How can a small protein hold a surface where greasy and charged side chains lie side by side? The target, the excreted virulence factor EspC from Streptosporangiaceae, presents helices rich in leucine and phenylalanine, bordered by arginines and acidic residues. A binder has to cover the nonpolar parts without burying a charge that lacks a partner. Every structure here is computed, so each effect on binding is a prediction and not a measurement.

Target sequence: MDIDHTSMENSGRAIHAEGGEFDASVKPRRERLEALIPHFGNPATDEAARLFRKGADGHPGFDSAYEDLTTAHHNLRKAYEDIGNAVVGMSRNVQAANWASMVDKNAFIKDLVDFARRKDDEVSVPTTPVERA

Starting binder, which meets the target mainly through its second and third helices: DDLFDEIIDEFEDYVDEYEDEDDEDGDDDDGISFADSLDFMEKFAKIMANGEITKEKSKKFPPVFPKLPPRGVKSQALKLMNAL

Modelled complex:
């Protein structure tokens, strides 16, 4: 594997840009969805509104699903930005070369999926490859 | 109120088709795609905002909103790996 620090830095910037493109694609649709919520009615006085928003009998409501969607949206954007920035930072040392050559693709993808599901903003983005000792 | 039933039927058909194909591979079942999840939530939200969802229809509201990150998460992760 040949390491070109300029090419690695450009890859990191491209990953960061992909996060921006993802956000630009999703955000307007999410905002349109959010703008509809006030029109659902008052859950305190309208049972149809309560059932739709809060759910019932094992059915998650709209609010829970919207929160999950919003969390995944933000976590994916954050993953792209943080990983892109980490790749740029690593492009200036030997660690970036080792990371690129040692990444277990399936394990890394699984970690990104798990990261996107997390509800806590303090979770770390998976930038450390799985090593085979 | 036939619009609500049509959206439910379309959503159920889509989920059934998706789940059948996922059983073949089994490794990346994230539920429906992120874009499709947004689309169905917008459709349901519009008819709810218009007052077209009754109490009885609210009980039928499908529980299959994305409990997991949509399939697009895997696609985005693959783009990230290919950019390296």

Edits are always in the binder, and the target's residues are marked as such.

## Trial 1: two amides

What does T54N+K55Q do? T54, in a loop, grazes target A48, and K55 forms a salt bridge with target E47. The modelled interaction gets weaker, and the binder's placement becomes uncertain. Glutamine cannot supply lysine's charge, which may contribute.

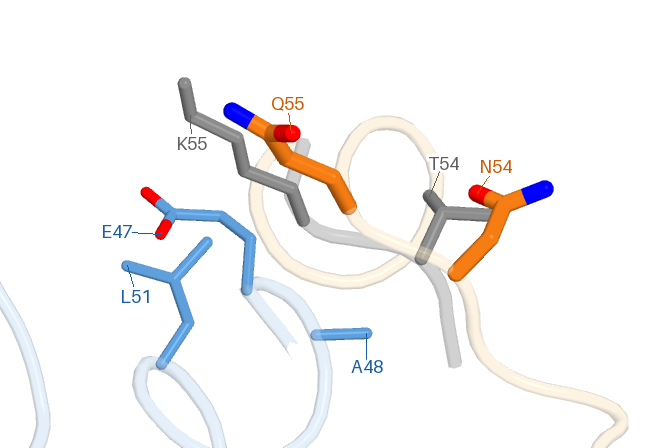
T54N+K55Q near target E47, A48 and L51, with old side chains gray, new ones orange and target residues blue. Throughout, dashed lines are the polar contacts of just the one model drawn; the description keeps to bonds found in a majority of the models.

## Trial 2: two prolines

How does A45P+L84P fare? A45, in helix 2, sits against target L36, F40 and F62, while the terminal L84 touches target I15 and W99. Predicted binding drops sharply, leaving no reliable pose. Proline lacks a backbone NH and probably disrupts helix 2, though losing the leucine could also matter.

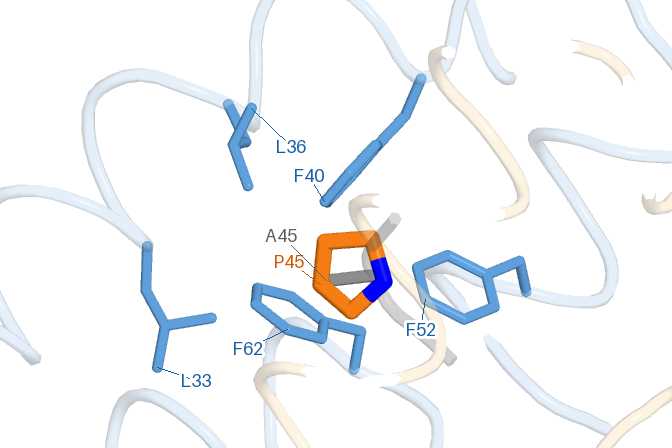
A45P beside target L36, F40 and F62.

## Trial 3: larger nonpolar residues

What follows from M48F+A83M? M48 in helix 2 lies against target F40, A49 and F52, and A83 in helix 3 just reaches target S11 and I15. The pair is predicted to boost binding and becomes the running best.

F48 keeps the methionine's partners and adds target A48, while M83 spreads over target A14, I15 and E18. Binder K79 gains a salt bridge to target E18, although binder F44 and I53 leave target F52. Fuller coverage of nonpolar surface is a likely reason, but neither edit is tested alone.

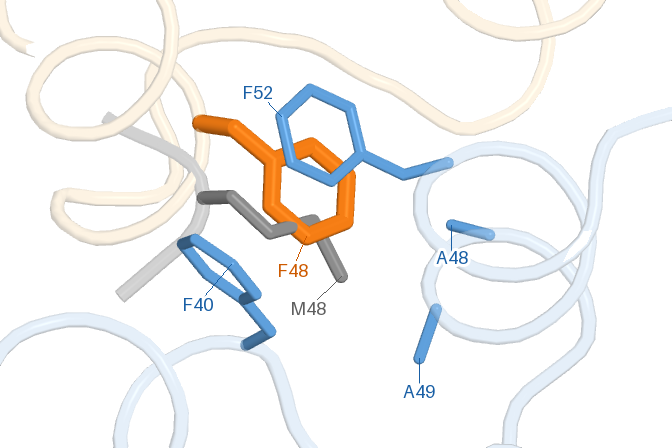
M48F among target F40, A48, A49 and F52.

## Trial 4: the acids of helix 2

What about D39N+E42D? D39 forms salt bridges with target R29 and R32, and E42 pairs with target R32 and touches target L33. The modelled interaction gets much weaker, with no dependable placement. One edit removes a charge and the other shortens its reach, so the arginines probably lose good partners.

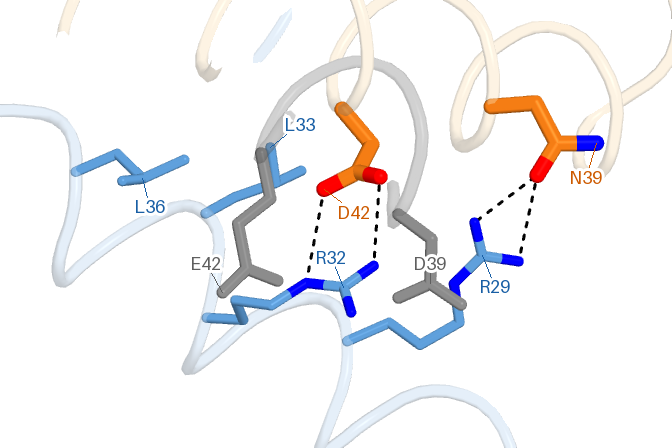
D39N+E42D facing target R29 and R32.

## Trial 5: a hydroxyl and a trim

How does the design respond to F34Y+L80A? F34 nestles among target F22, V26, L69, A72, H73 and L76. L80 rests on target Y80, with a backbone hydrogen bond to it. These edits are predicted to diminish binding greatly, and the pose is unresolved. A hydroxyl may suit the mostly greasy pocket poorly, and alanine gives up most of leucine's surface.

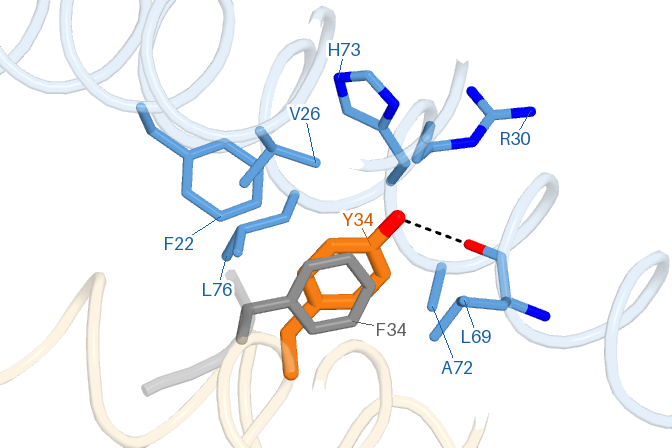
F34Y among target F22, V26, L69 and H73.

## Trial 6: two tyrosines

What happens with S58Y+L80Y? S58 in helix 3 brushes target A48 and L51, and L80 lies against target Y80. Computed binding falls steeply, without a trustworthy pose. Either ring could crowd a place that held a smaller residue.

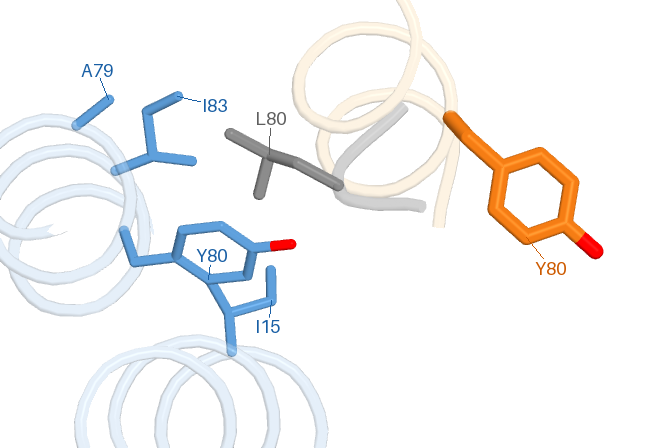
L80Y, laid onto the earlier pose, near target I15, A79, Y80 and I83.

## Trial 7: moving a ring

Where does F34I+L80Y lead? F34 occupies the pocket between target F22 and L69, and L80 adjoins target Y80. The modelled interaction is far weaker and its geometry unsettled. Isoleucine may underfill the pocket, but L80Y is shared with the previous trial and could explain both results.

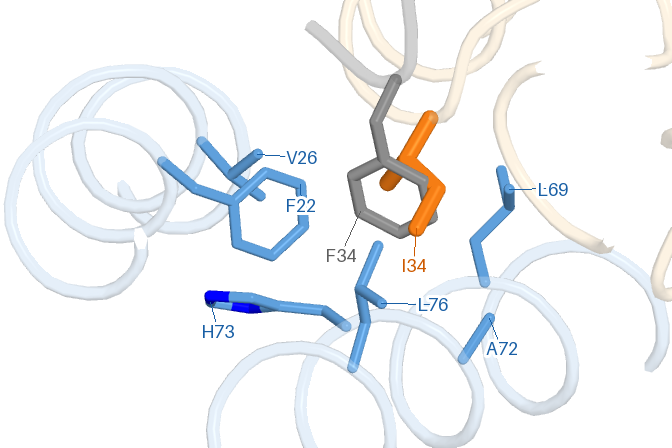
F34I among target F22, V26, L69 and L76.

## Trial 8: the middle of helix 3

What is the effect of F65D+A77F? F65 contacts target F52, G61, F62 and A65, whereas A77 only skims target L76. Predicted binding suffers badly, and no clear pose emerges. Replacing a ring with a charge amid nonpolar neighbors is probably costly, and the bulk at 77 may add to that.

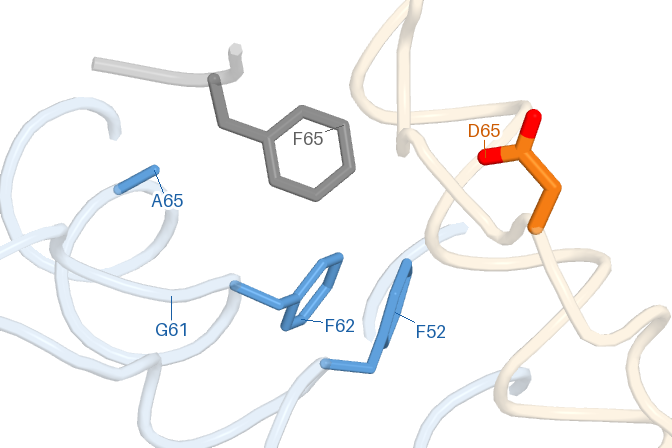
F65D, laid onto the earlier pose, near target F52, G61, F62 and A65.

## Trial 9: serine and histidine

How does D39S+A45H turn out? D39 pairs with target R29 and R32, and A45 touches target F40. The modelled interaction weakens greatly, leaving the placement in doubt. Serine cannot make those salt bridges, and histidine may be too large for position 45.

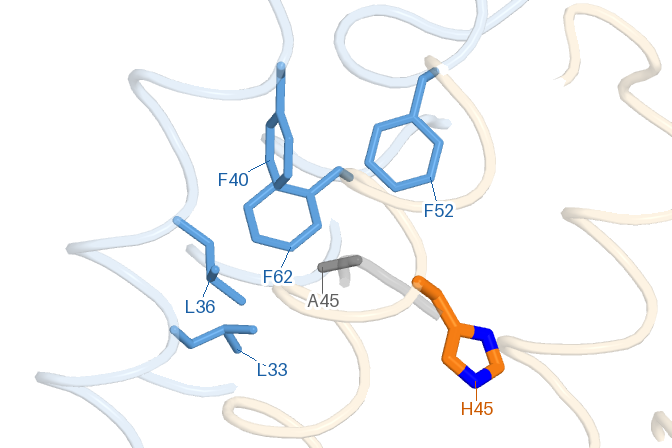
A45H, laid onto the earlier pose, near target L36, F40 and F62.

## Trial 10: two alanines

What comes of A45D+A77L? A45 faces target F40, and A77 lightly meets target L76. A large loss of binding is predicted, with no credible pose. Aspartate would bring an unpaired charge into a hydrophobic patch, though the leucine's share is unknown.

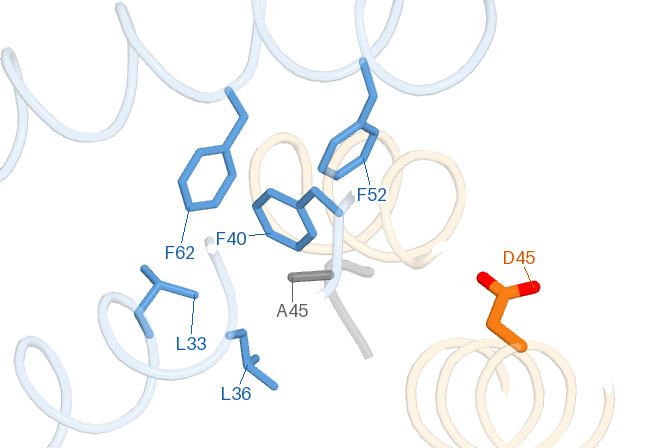
A45D, laid onto the earlier pose, near target L36, F40 and F52.

## Trial 11: neighbors in helix 3

What does K79R+L80F bring? K79 forms a salt bridge with target E18, beside L80's contact with target Y80. Modelled binding is much weaker, and the pose is unreliable. Arginine keeps the charge, so suspicion falls on the ring at 80, which may fit less well than leucine.

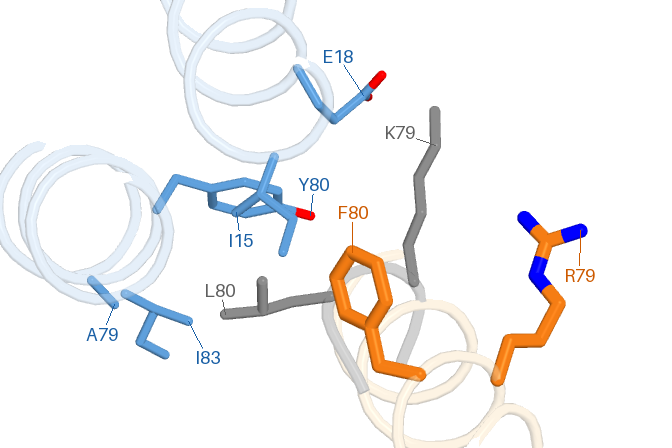
K79R+L80F, laid onto the earlier pose, near target I15, E18 and Y80.

## Trial 12: arginine and valine

And K59R+P69V? In helix 3, K59 grazes target L51, and P69 touches target D68 and L69. The modelled interaction gets stronger, and both edits join the running best.

R59 leans on target L51 and forms a salt bridge with target D57. V69 contacts target A65 and L69, and binder S58 gains hydrogen bonds to the target backbone at A48 and F52. The new charge pair may help, as may replacing a proline within a helix.

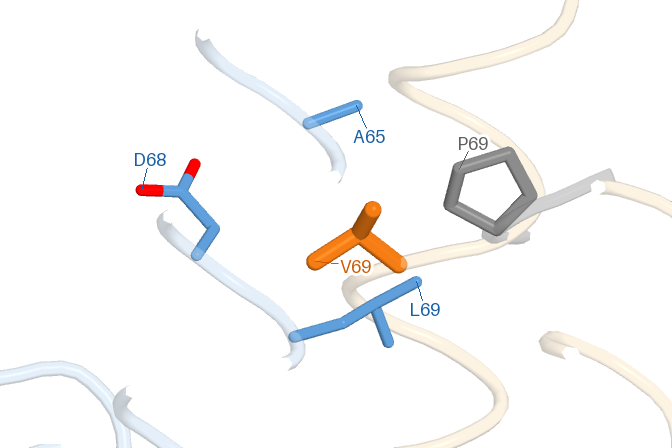
P69V beside target A65, D68 and L69.

## Trial 13: early in helix 2

What changes with A35P+L38M? A35 touches target R29, and L38 meets target V26, R29, R30 and L33. This pair is predicted to boost binding and is carried forward.

P35 stays against target R29 and adds a backbone hydrogen bond to it. M38 exchanges target L33 for L69, while a few nonpolar contacts elsewhere lapse. Proline is often tolerated near a helix's start, and flexible methionine may settle better here, but their effects cannot be separated.

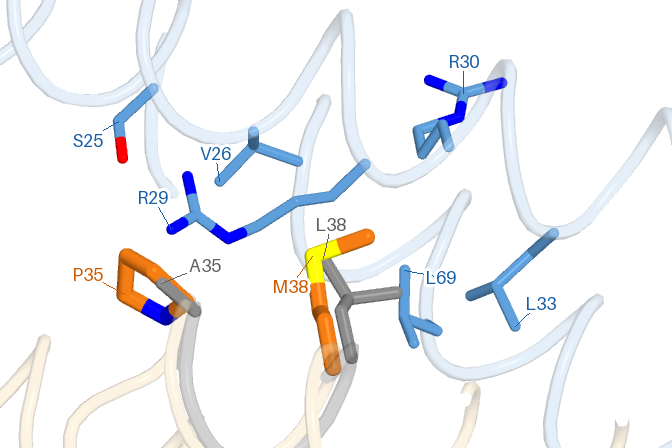
A35P+L38M near target V26, R29, R30 and L69.

## Trial 14: beside the target's loop

How does F61Y+P63L compare? F61 rests on target F52, and P63 on H59 in the target's loop. The modelled interaction gets weaker. Both new residues keep those partners, but binder S58 loses its hydrogen bond to target A48, and binder P62 leaves target A56. A small shift in the local backbone may be responsible.

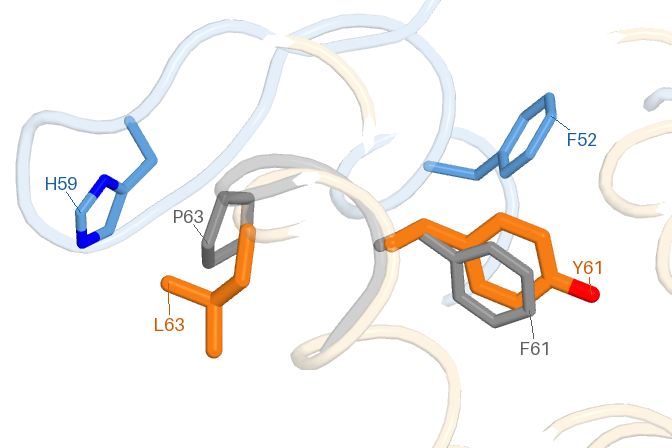
F61Y+P63L against target F52 and H59.

## Trial 15: two lysines

What results from K55Y+K74E? K55 lies against target E47, and K74 has marginal contact with target V113. The edits are predicted to diminish binding severely, and the placement is uncertain. Losing the positive charge beside target E47 may hurt, as in trial 1, but these light contacts do not explain so large a drop.

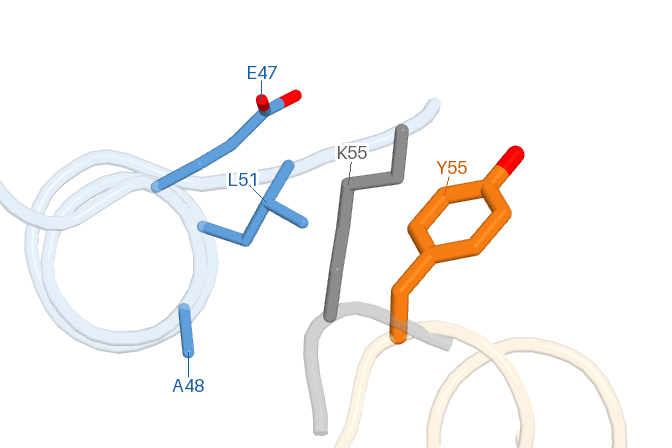
K55Y, laid onto the earlier pose, near target E47, A48 and L51.

## Trial 16: the acidic loop

What does D25W+D28E change? Neither loop aspartate has a steady contact with the target. Predicted binding stays about the same, so the running best stands. W25 just brushes target N106 and E28 finds no lasting partner, suggesting that this loop contributes little to the interface.

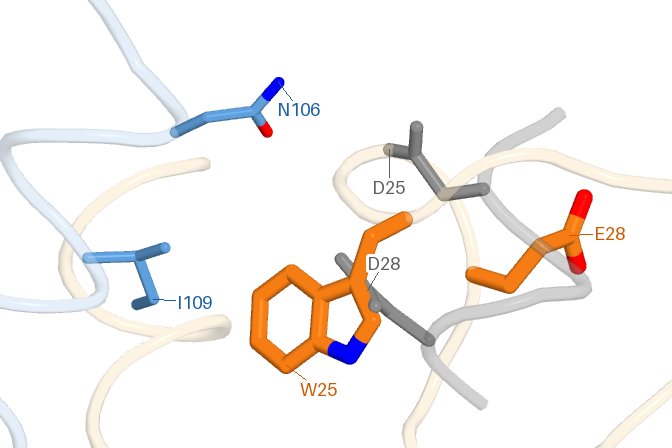
D25W+D28E near target N106 and I109, with the old binder laid onto the new pose.

## Trial 17: one turn apart

What about A45V+A49P? Both helix 2 alanines touch target F40. The modelled interaction gets far weaker. V45 reaches target L36, F40, F52 and F62, but P49 has no steady contact, binder F48 loses target F40, and binder M41 loses target A65 and Y66. The proline may distort the helix, or the valine may wedge it away, so extra contacts at one position need not mean a better fit.

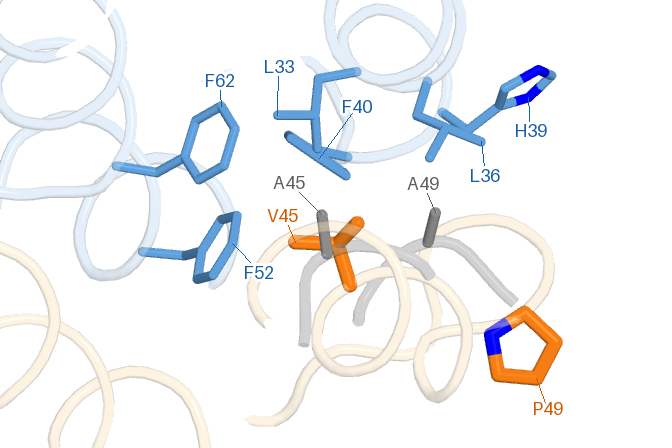
A45V+A49P near target L36, F40, F52 and F62.

## Trial 18: the binder's tail

How does L80Q+L84F play out? L80 now sits among target I15, A79, Y80, I83 and L112, and L84 meets target W99 and F108. Computed binding declines sharply. Q80 keeps no steady contact, and F84 moves to target S11 and V87. Polar glutamine probably suits this greasy hollow poorly, and the tail appears to slip from its seat.

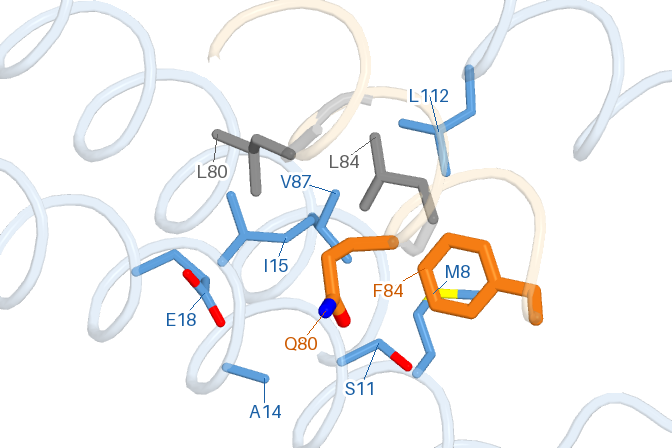
L80Q+L84F near target S11, I15, V87 and L112, with the old binder laid onto the new pose.

## Trial 19: tyrosine and glutamate

What happens with F48Y+A77E? F48 contacts target F40, A48, A49 and F52, and A77 touches target L112. The modelled interaction is essentially unchanged, and the edits are not kept. Y48 hydrogen bonds to the target backbone at F40 and A49. E77 only grazes target L76, and binder L80 loses target I15 and L112, so gains and losses may cancel.

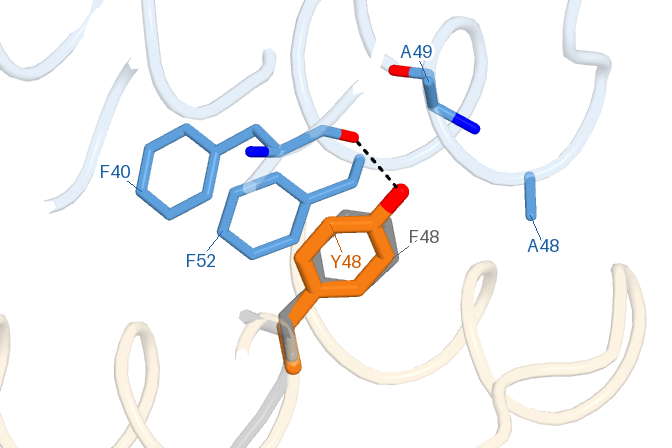
F48Y among target F40, A48, A49 and F52.

## What this target wants

The best design overall comes from trial 13 and carries A35P+L38M+M48F+K59R+P69V+A83M. It is predicted to bind far more strongly than the start, with a confidently modelled interface.

Final binder: DDLFDEIIDEFEDYVDEYEDEDDEDGDDDDGISFPDSMDFMEKFAKIFANGEITKEKSRKFPPVFPKLVPRGVKSQALKLMNML

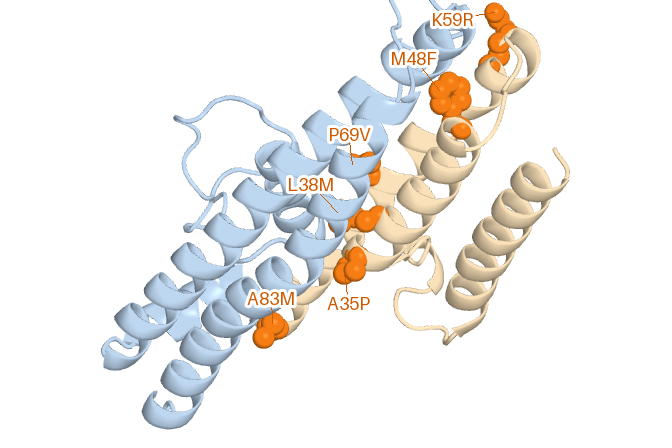
The final complex, with the target pale blue, the binder pale orange and side chains that differ from the start as orange spheres.

The predictions favor a long hydrophobic face with matched charges along its edges. Binder F34 fills the pocket by target F22 and L69, with M38 and M41 alongside. A ring at binder 48, together with F61 and F65, surrounds target F52. Further on, binder V69 meets target L69, while binder L80, M83 and L84 cover the region around target I15 and F108. At the rim, the predictions favor acids at binder 39 and 42 for target R29 and R32, and positive side chains at binder 55, 59 and 79 for target E47, D57 and E18.

They also favor keeping alanine at binder 45 and leucine at 80, since every variant that replaces either has much weaker predicted binding. Because edits come in pairs, these preferences remain inferences. The changes to avoid appear to be prolines deep in helix 2, unpaired charges in greasy patches, and removal of the charges that meet the target's arginines.